# Reshaping a nanobody's interface with a DUF4242 protein

The target is a DUF4242 domain-containing protein from the Bacteroidota/Chlorobiota group.

Target sequence: MTYRVLITKTLDVPKNLYHEVAKTEEDAKKLAQAKLLELEGDVAIVSTVSHGETRVLHRFETVRTP

Starting nanobody, numbered sequentially along the chain: QVQLVESGGGSVQAGGSLRLSCAASGQTSDLNMVGWFRQAPGKEREGVAALFVDDGSRYYADSVKGRFTVSLDNAKNTVYLQMNSLKPEDTALYYCAAPKRLRVSPGSYRLIFYWGQGTQVTVSA

Predicted starting complex, target first:
Amino acid sequence: MTYRVLITKTLDVPKNLYHEVAKTEEDAKKLAQAKLLELEGDVAIVSTVSHGETRVLHRFETVRTP
Amino acid sequence: QVQLVESGGGSVQAGGSLRLSCAASGQTSDLNMVGWFRQAPGKEREGVAALFVDDGSRYYADSVKGRFTVSLDNAKNTVYLQMNSLKPEDTALYYCAAPKRLRVSPGSYRLIFYWGQGTQVTVSA
Repeated sequence: MTYRVLITKTLDVPKNLYHEVAKTEEDAKKLAQAKLLELEGDVAIVSTVSHGETRVLHRFETVRTP
Repeated sequence: QVQLVESGGGSVQAGGSLRLSCAASGQTSDLNMVGWFRQAPGKEREGVAALFVDDGSRYYADSVKGRFTVSLDNAKNTVYLQMNSLKPEDTALYYCAAPKRLRVSPGSYRLIFYWGQGTQVTVSA
């Protein structure tokens, strides 16, 4: 089973900033948080793909101060 | 709450090394993840390294991978950033921070950061 990490920005135009596959759910969660901060993204999503279906497992968001 | 204070900045020639310190105090048992960030003049603050306290996992931005190393001294509640092979483009104000994690719903967390004053690193050619 593979785990996908997606980093996006949602404030202006939705853009995929980062996409990678991790071997374990825990590695995916940690990678998601680290990349969210590196890339100054708004949302990190951890998902898995099974039988052609994508399922969202975890979501991390950052609150940017004005 | 956990309070984090950065120190160890300075001036160095390109190719040199510096070690930054991030001293934690307060409710350090709540510490889960410590990130190092930097902000150069006219740019947004960016994450350069992250350390997860539970298993010591480390993550680095591509721009610093192989040159920077993050580590933890549990006895001193201090996270270090070892910066080697420094370049002029590494010049920035460096911050450490640990996000407050708020559960919004099952599997969904909001990360909130509180920033200190930072420590200046200047790398001259």

All structures and binding changes described here are computed predictions, not measurements.

## 1. D55T/L111G/F113I

Engagement of the target by the D55T/L111G/F113I variant is predicted to wane sharply. In the starting design, our reference, D55 forms a salt bridge with target K30, L111 makes backbone hydrogen bonds with target E61 and V63, and F113 rests against target L37.

The variant cannot be placed reliably, so its contacts are unknown. Threonine removes a charge, glycine loosens the backbone and isoleucine replaces a flat ring; any of these could contribute.

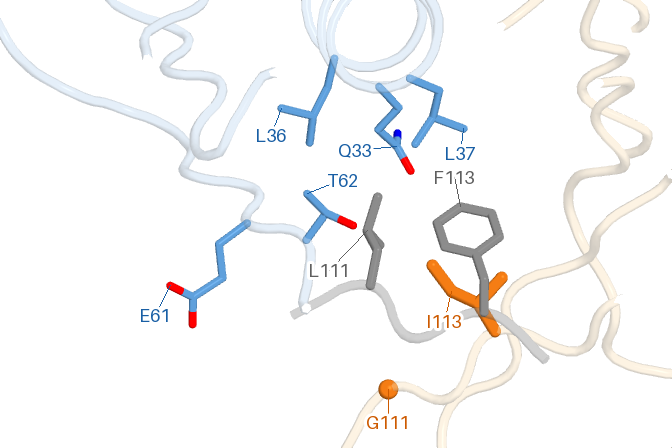
L111G and F113I laid onto the reference pose, with old side chains gray, new ones orange and target Q33, L36, L37, E61 and T62 blue. Here and below, any dashes link polar atoms that lie close in one sampled model; only those that persist from model to model count as bonds in the text.

## 2. F52W/F113L

Introduced into this binder, F52W/F113L is a setback for predicted binding. In CDR2, F52 lies against target K30 and Q33, whereas tryptophan keeps only K30. Binder L113 retains target L37 and adds T62.

Elsewhere, binder R45 gains a salt bridge to target E40, but binder M33 and G47 lose their contacts with target L37. The bulkier tryptophan may shift how the nanobody sits on the target helix, though leucine could also be responsible.

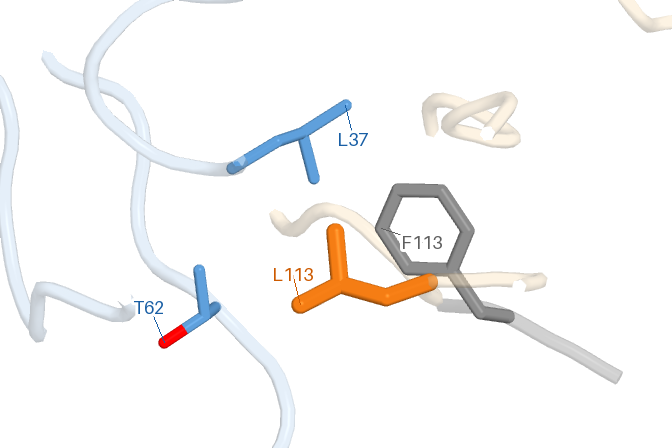
F113L beside target L37 and T62.

## 3. G107Y/R110N

Relative to the reference, G107Y/R110N leaves the modelled association about the same. In CDR3, Y107 keeps glycine's backbone hydrogen bond to target R59 and adds contact with target L57. Binder N110 stays against target V63 but gives up arginine's salt bridge to target E61. Either that bridge matters little or the changes offset each other. Neither substitution is carried forward.

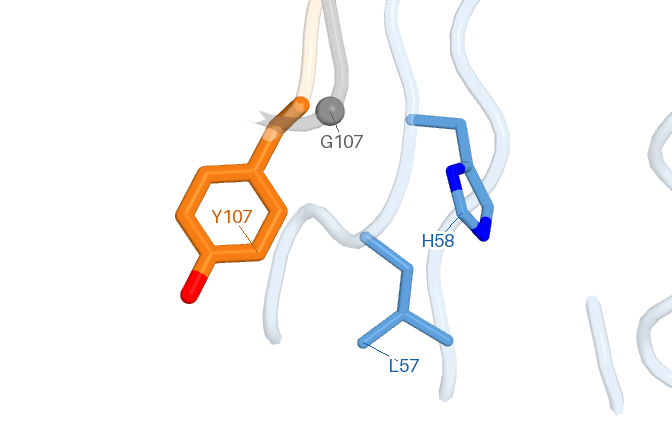
G107Y beside target L57 and H58.

## 4. V104M/L111P

Due to V104M/L111P, the predicted interaction is severely undermined. Binder V104 only grazes target E61, while L111 pairs its backbone with the target's at E61 and V63. No dependable arrangement emerges for the variant. Proline lacks an amide hydrogen and fits poorly into paired strands, making it the likelier cause, although methionine is not ruled out.

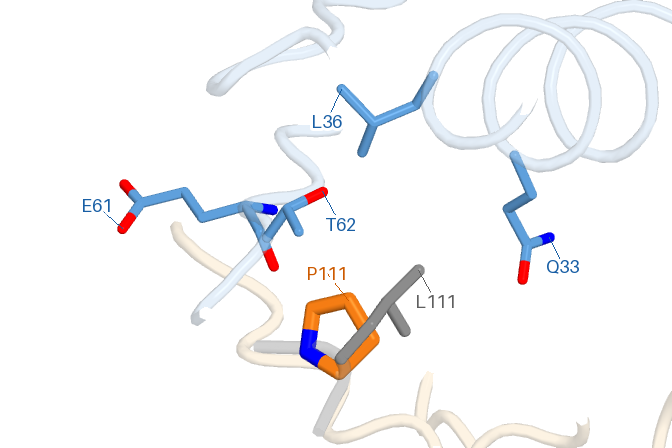
L111P near target Q33, L36, E61 and T62.

## 5. D54W/D55E/S57L

The D54W/D55E/S57L variant shows much poorer predicted binding. Binder D54 and D55 both form salt bridges with target K30, which binder S57 only brushes. The new contacts are uncertain, but the substitutions remove one carboxylate, lengthen the reach of the other and bring hydrophobic bulk beside a charged lysine, plausibly an unfavorable setting for it.

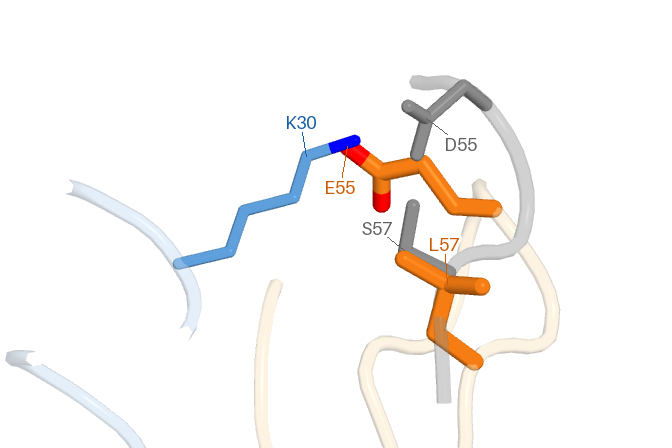
D55E and S57L around target K30.

## 6. F52Y/S57D/I112V

Engagement by the F52Y/S57D/I112V variant is expected to fall steeply. Its placement is unresolved, leaving only the old contacts as a guide. Tyrosine adds a hydroxyl where binder F52 meets target K30 and Q33, and D57 may crowd negative charge beside binder D54 and D55. Valine shortens I112, which has only marginal contact with target V63.

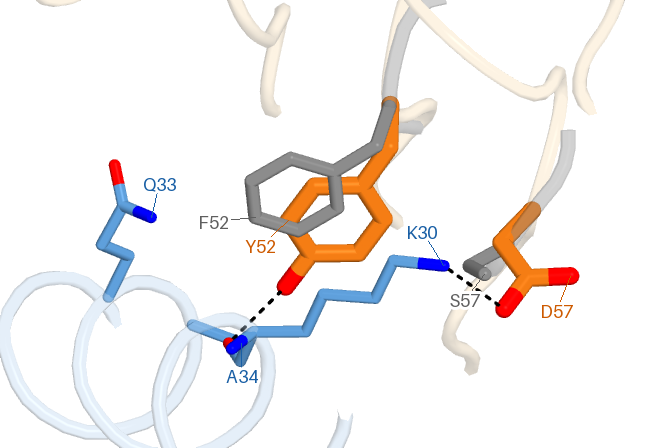
F52Y and S57D near target K30, Q33 and A34.

## 7. R101Q/R110K/I112S

In this binder, R101Q/R110K/I112S is a predicted setback for binding. Binder R101 and I112 only skim target Q33 and V63, respectively, and lysine preserves the charge that R110 offers target E61. These contacts do not explain the loss, and the variant yields no trustworthy geometry for comparison.

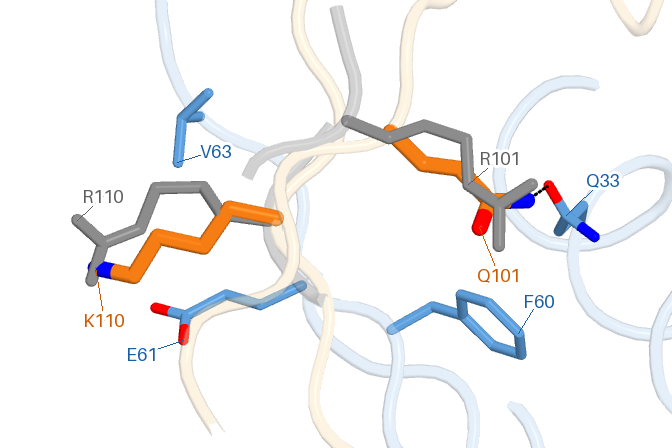
R110K and R101Q with target Q33, F60, E61 and V63.

## 8. D55S/I112L

Compared with the reference, D55S/I112L weakens the computed association. Serine cannot reproduce the salt bridge from binder D55 to target K30, while leucine reshapes a side chain on the fringe of target V63. The lost charge is a tempting explanation, but the new contacts are unknown, and the earlier variants altering binder I112 also lose ground.

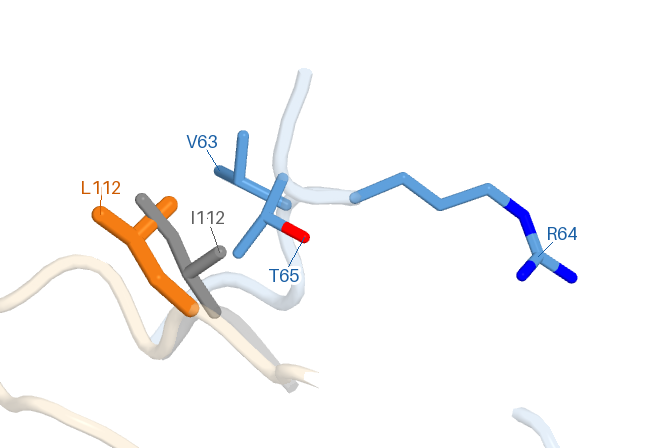
I112L near target V63, R64 and T65.

## 9. F52S/G107T/S108Q

With F52S/G107T/S108Q, the modelled interaction is badly undermined. Serine removes the ring that lies against target K30 and Q33, which could leave a gap at the helix. In the reference, G107 bonds to target R59 through its backbone and S108 scarcely reaches it, so their side chains may matter less. The variant's structure is too uncertain to confirm this.

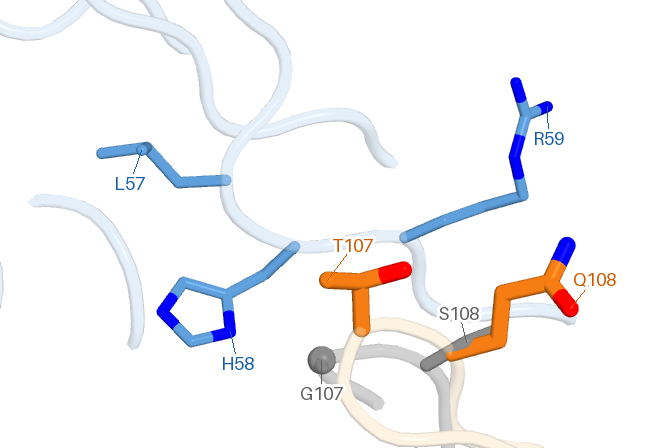
G107T and S108Q along target L57, H58 and R59.

## 10. Y59A/L111T

The Y59A/L111T variant shows far poorer computed binding and has no well-defined position on the target. Alanine strips away the ring with which binder Y59 covers target K30, L31 and A34. Threonine could in principle keep the backbone bonds of binder L111, but it is smaller and more polar. Lost hydrophobic surface at either site may be responsible.

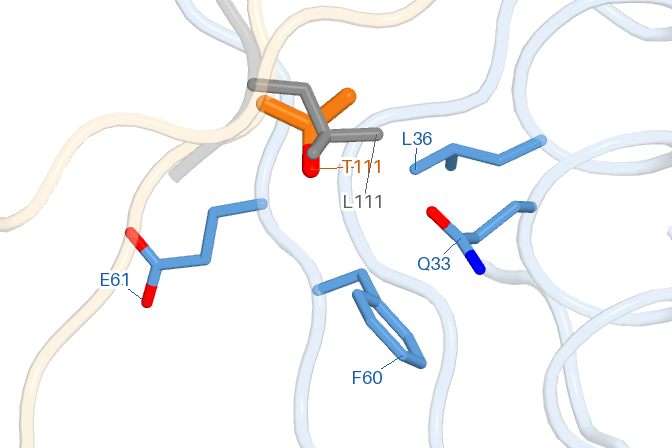
L111T near target Q33, L36, F60 and E61.

## 11. S57R/G107Y

Engagement of the target by the S57R/G107Y variant is predicted to intensify. Where binder S57 hardly reaches target K30, arginine lies along target K30 and D27 and forms a salt bridge with D27. Binder Y107 keeps the backbone bond to target R59. Elsewhere, binder G47 loses its hydrogen bond to target L37, and a potentially repulsive approach between binder D62 and target E38 disappears.

The new salt bridge is the likelier source of the gain, since G107Y also appears in neutral variant 3, though arginine is not tested alone. This variant becomes the reference.

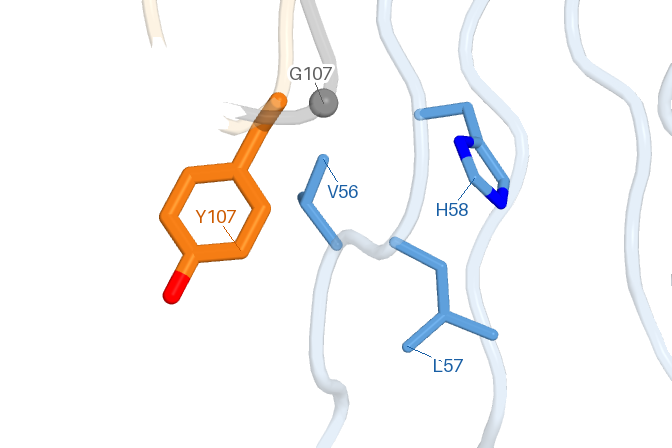
G107Y beside target V56, L57 and H58.

## 12. R101M/Y107G/R110K

Introduced into the new reference, R101M/Y107G/R110K is a neutral change for predicted binding. Binder M101 picks up target F60, G107 maintains the backbone bond to target R59, and K110 keeps target V63 while losing the bridge to E61. Barring compensation, the tyrosine ring at 107 seems to add little. The reference is retained.

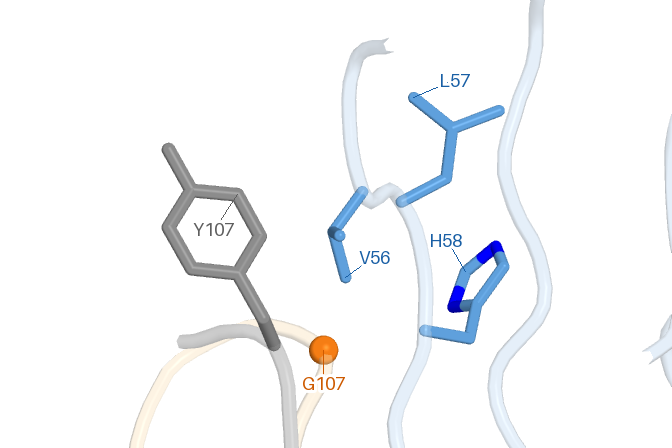
Y107G beside target V56, L57 and H58.

## 13. Y109R/L111W

Relative to the reference, Y109R/L111W greatly weakens the predicted association. Binder Y109 and L111 pair through their backbones with target R59, E61 and V63, and Y109 also leans on target F60. The variant gives no reliable complex. Backbone pairing still needs side chains that fit: arginine replaces a ring with a flexible charged group, and tryptophan may be too large.

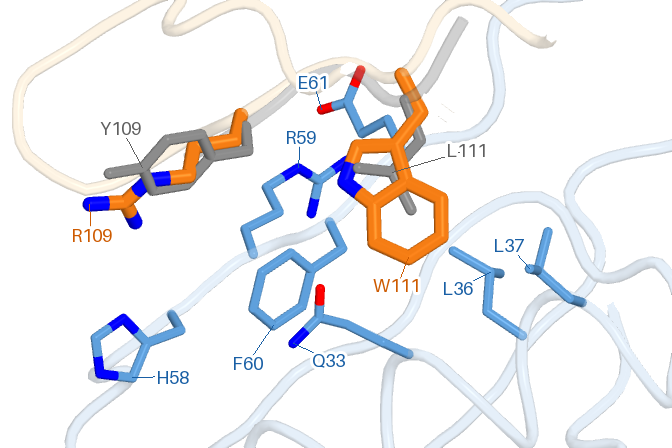
L111W and Y109R near target Q33, L36, L37 and H58 through E61.

## 14. F52P/S108T

Due to F52P/S108T, the computed interaction is strongly undermined. Proline removes the aromatic contact with target K30 and Q33 and may distort CDR2. Threonine is a milder change at the edge of target R59. Although the new contacts cannot be assigned, the result agrees with the other losses involving binder F52.

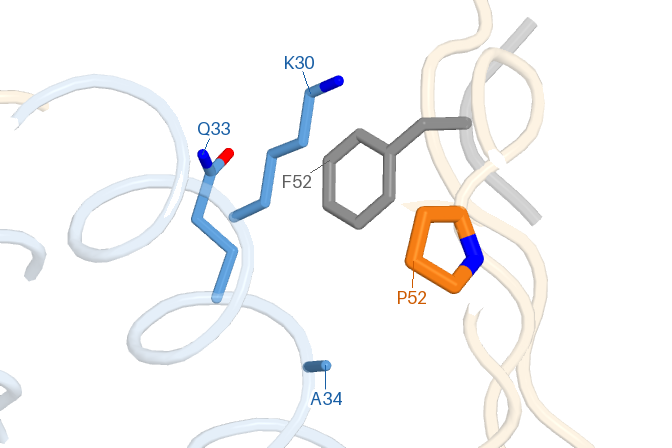
F52P facing target K30, Q33 and A34.

## 15. Y59L/F113W

The Y59L/F113W variant shows much poorer modelled binding, with no settled orientation on the target. Leucine may be unable to span target K30, L31 and A34 as binder Y59 does, while tryptophan may crowd the spot where binder F113 meets target L37. Staying hydrophobic is apparently not enough at one or both positions.

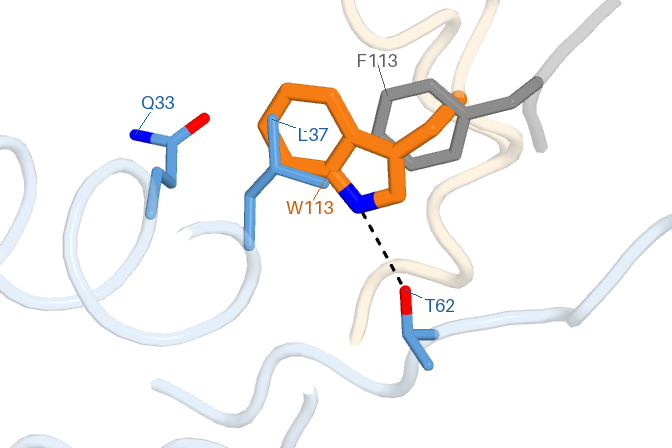
F113W near target Q33, L37 and T62.

## 16. R101S/S108G/Y109F

Predicted engagement by the R101S/S108G/Y109F variant persists essentially unchanged. Binder F109 preserves the backbone bonds to target R59 and E61 and the contact with F60, suggesting that the tyrosine hydroxyl is dispensable. Binder S101 has no lasting target contact, and G108 remains peripheral. Added framework contacts, including hydrogen bonds to target L37 and E38, bring no net gain, so the reference stays.

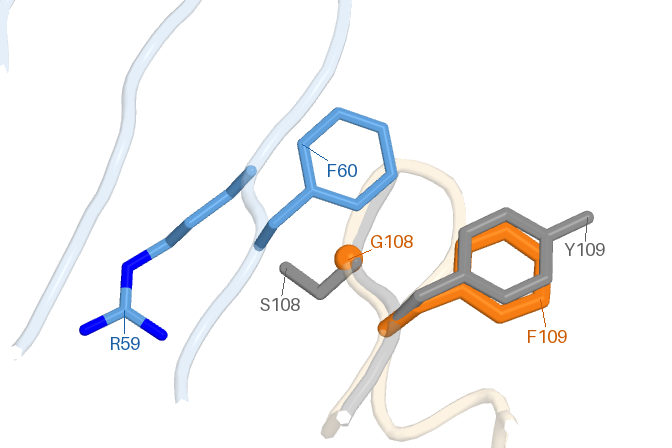
Y109F and S108G beside target R59 and F60.

## 17. Y107T/R110Y

Introduced into the reference, Y107T/R110Y is expected to be neutral for binding. Binder T107 holds the backbone bond to target R59 and touches target L57. Binder Y110 lies against target E61 and V63 without arginine's salt bridge. Both positions appear tolerant, probably because this stretch attaches largely through its backbone. Neither substitution is kept.

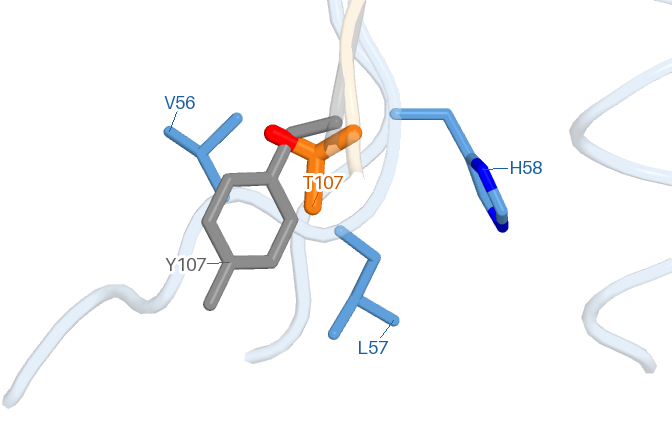
Y107T beside target V56, L57 and H58.

## 18. M33L/R110K/F113H

Relative to the reference, M33L/R110K/F113H greatly strengthens the predicted association. In CDR1, L33 keeps methionine's contacts with target Q33 and L37. Binder K110 retains target V63 but loses E61, and H113 meets target T62 where phenylalanine meets L37.

Around them, binder P99 now contacts target L37, and binder F37 extends to target E38 and E40. Binder Y59 loses target K30, and binder A61 loses target E38. The less flexible leucine and the smaller, more polar histidine may allow a snugger fit around the end of the helix, but no substitution can be credited alone. All are carried forward.

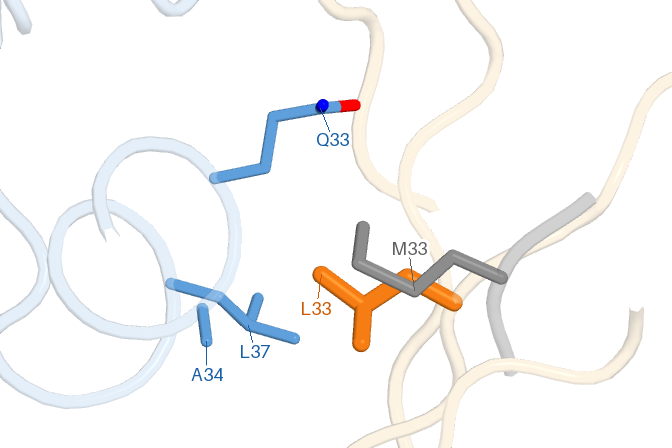
M33L facing target Q33, A34 and L37.

## The resulting design

The best design overall is variant 18, which carries M33L/S57R/G107Y/R110K/F113H. It is predicted to bind far better than the starting nanobody, with moderate confidence in the modelled interface.

Final sequence: QVQLVESGGGSVQAGGSLRLSCAASGQTSDLNLVGWFRQAPGKEREGVAALFVDDGRRYYADSVKGRFTVSLDNAKNTVYLQMNSLKPEDTALYYCAAPKRLRVSPYSYKLIHYWGQGTQVTVSA

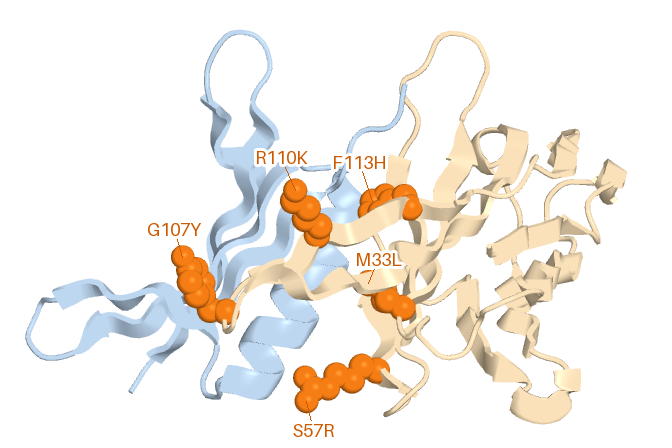
The final complex, with the target pale blue, the binder pale orange and side chains that differ from the start as orange spheres.

## What this target wants from a binder

The predictions favor a binder that covers the target's helix while pairing CDR3 with its strand. Because substitutions always come in groups, preferences at single positions are inferences.

At the helix, they favor complementary charges: binder D54 and D55 for target K30, and R57 for target D27. Aromatic F52 and Y59 cover the middle of the helix, while binder L33, F37 and P99 surround target L37 with nonpolar surface. Histidine at binder 113, facing target T62, is favored in combination with L33 and K110.

Along the strand, the backbones of binder 107, 109 and 111 hold target R59, E61 and V63. Tyrosine or phenylalanine suits 109 and leucine suits 111, whereas binder 101, 107, 108 and 110 accept some variety.

The predictions argue against replacing binder F52, Y59 or L111, disturbing the aspartates beside target K30, or putting proline in the paired strand. Changes at binder I112, and isoleucine, leucine or tryptophan at 113, also warrant caution, since they appear only in variants with weaker predicted binding.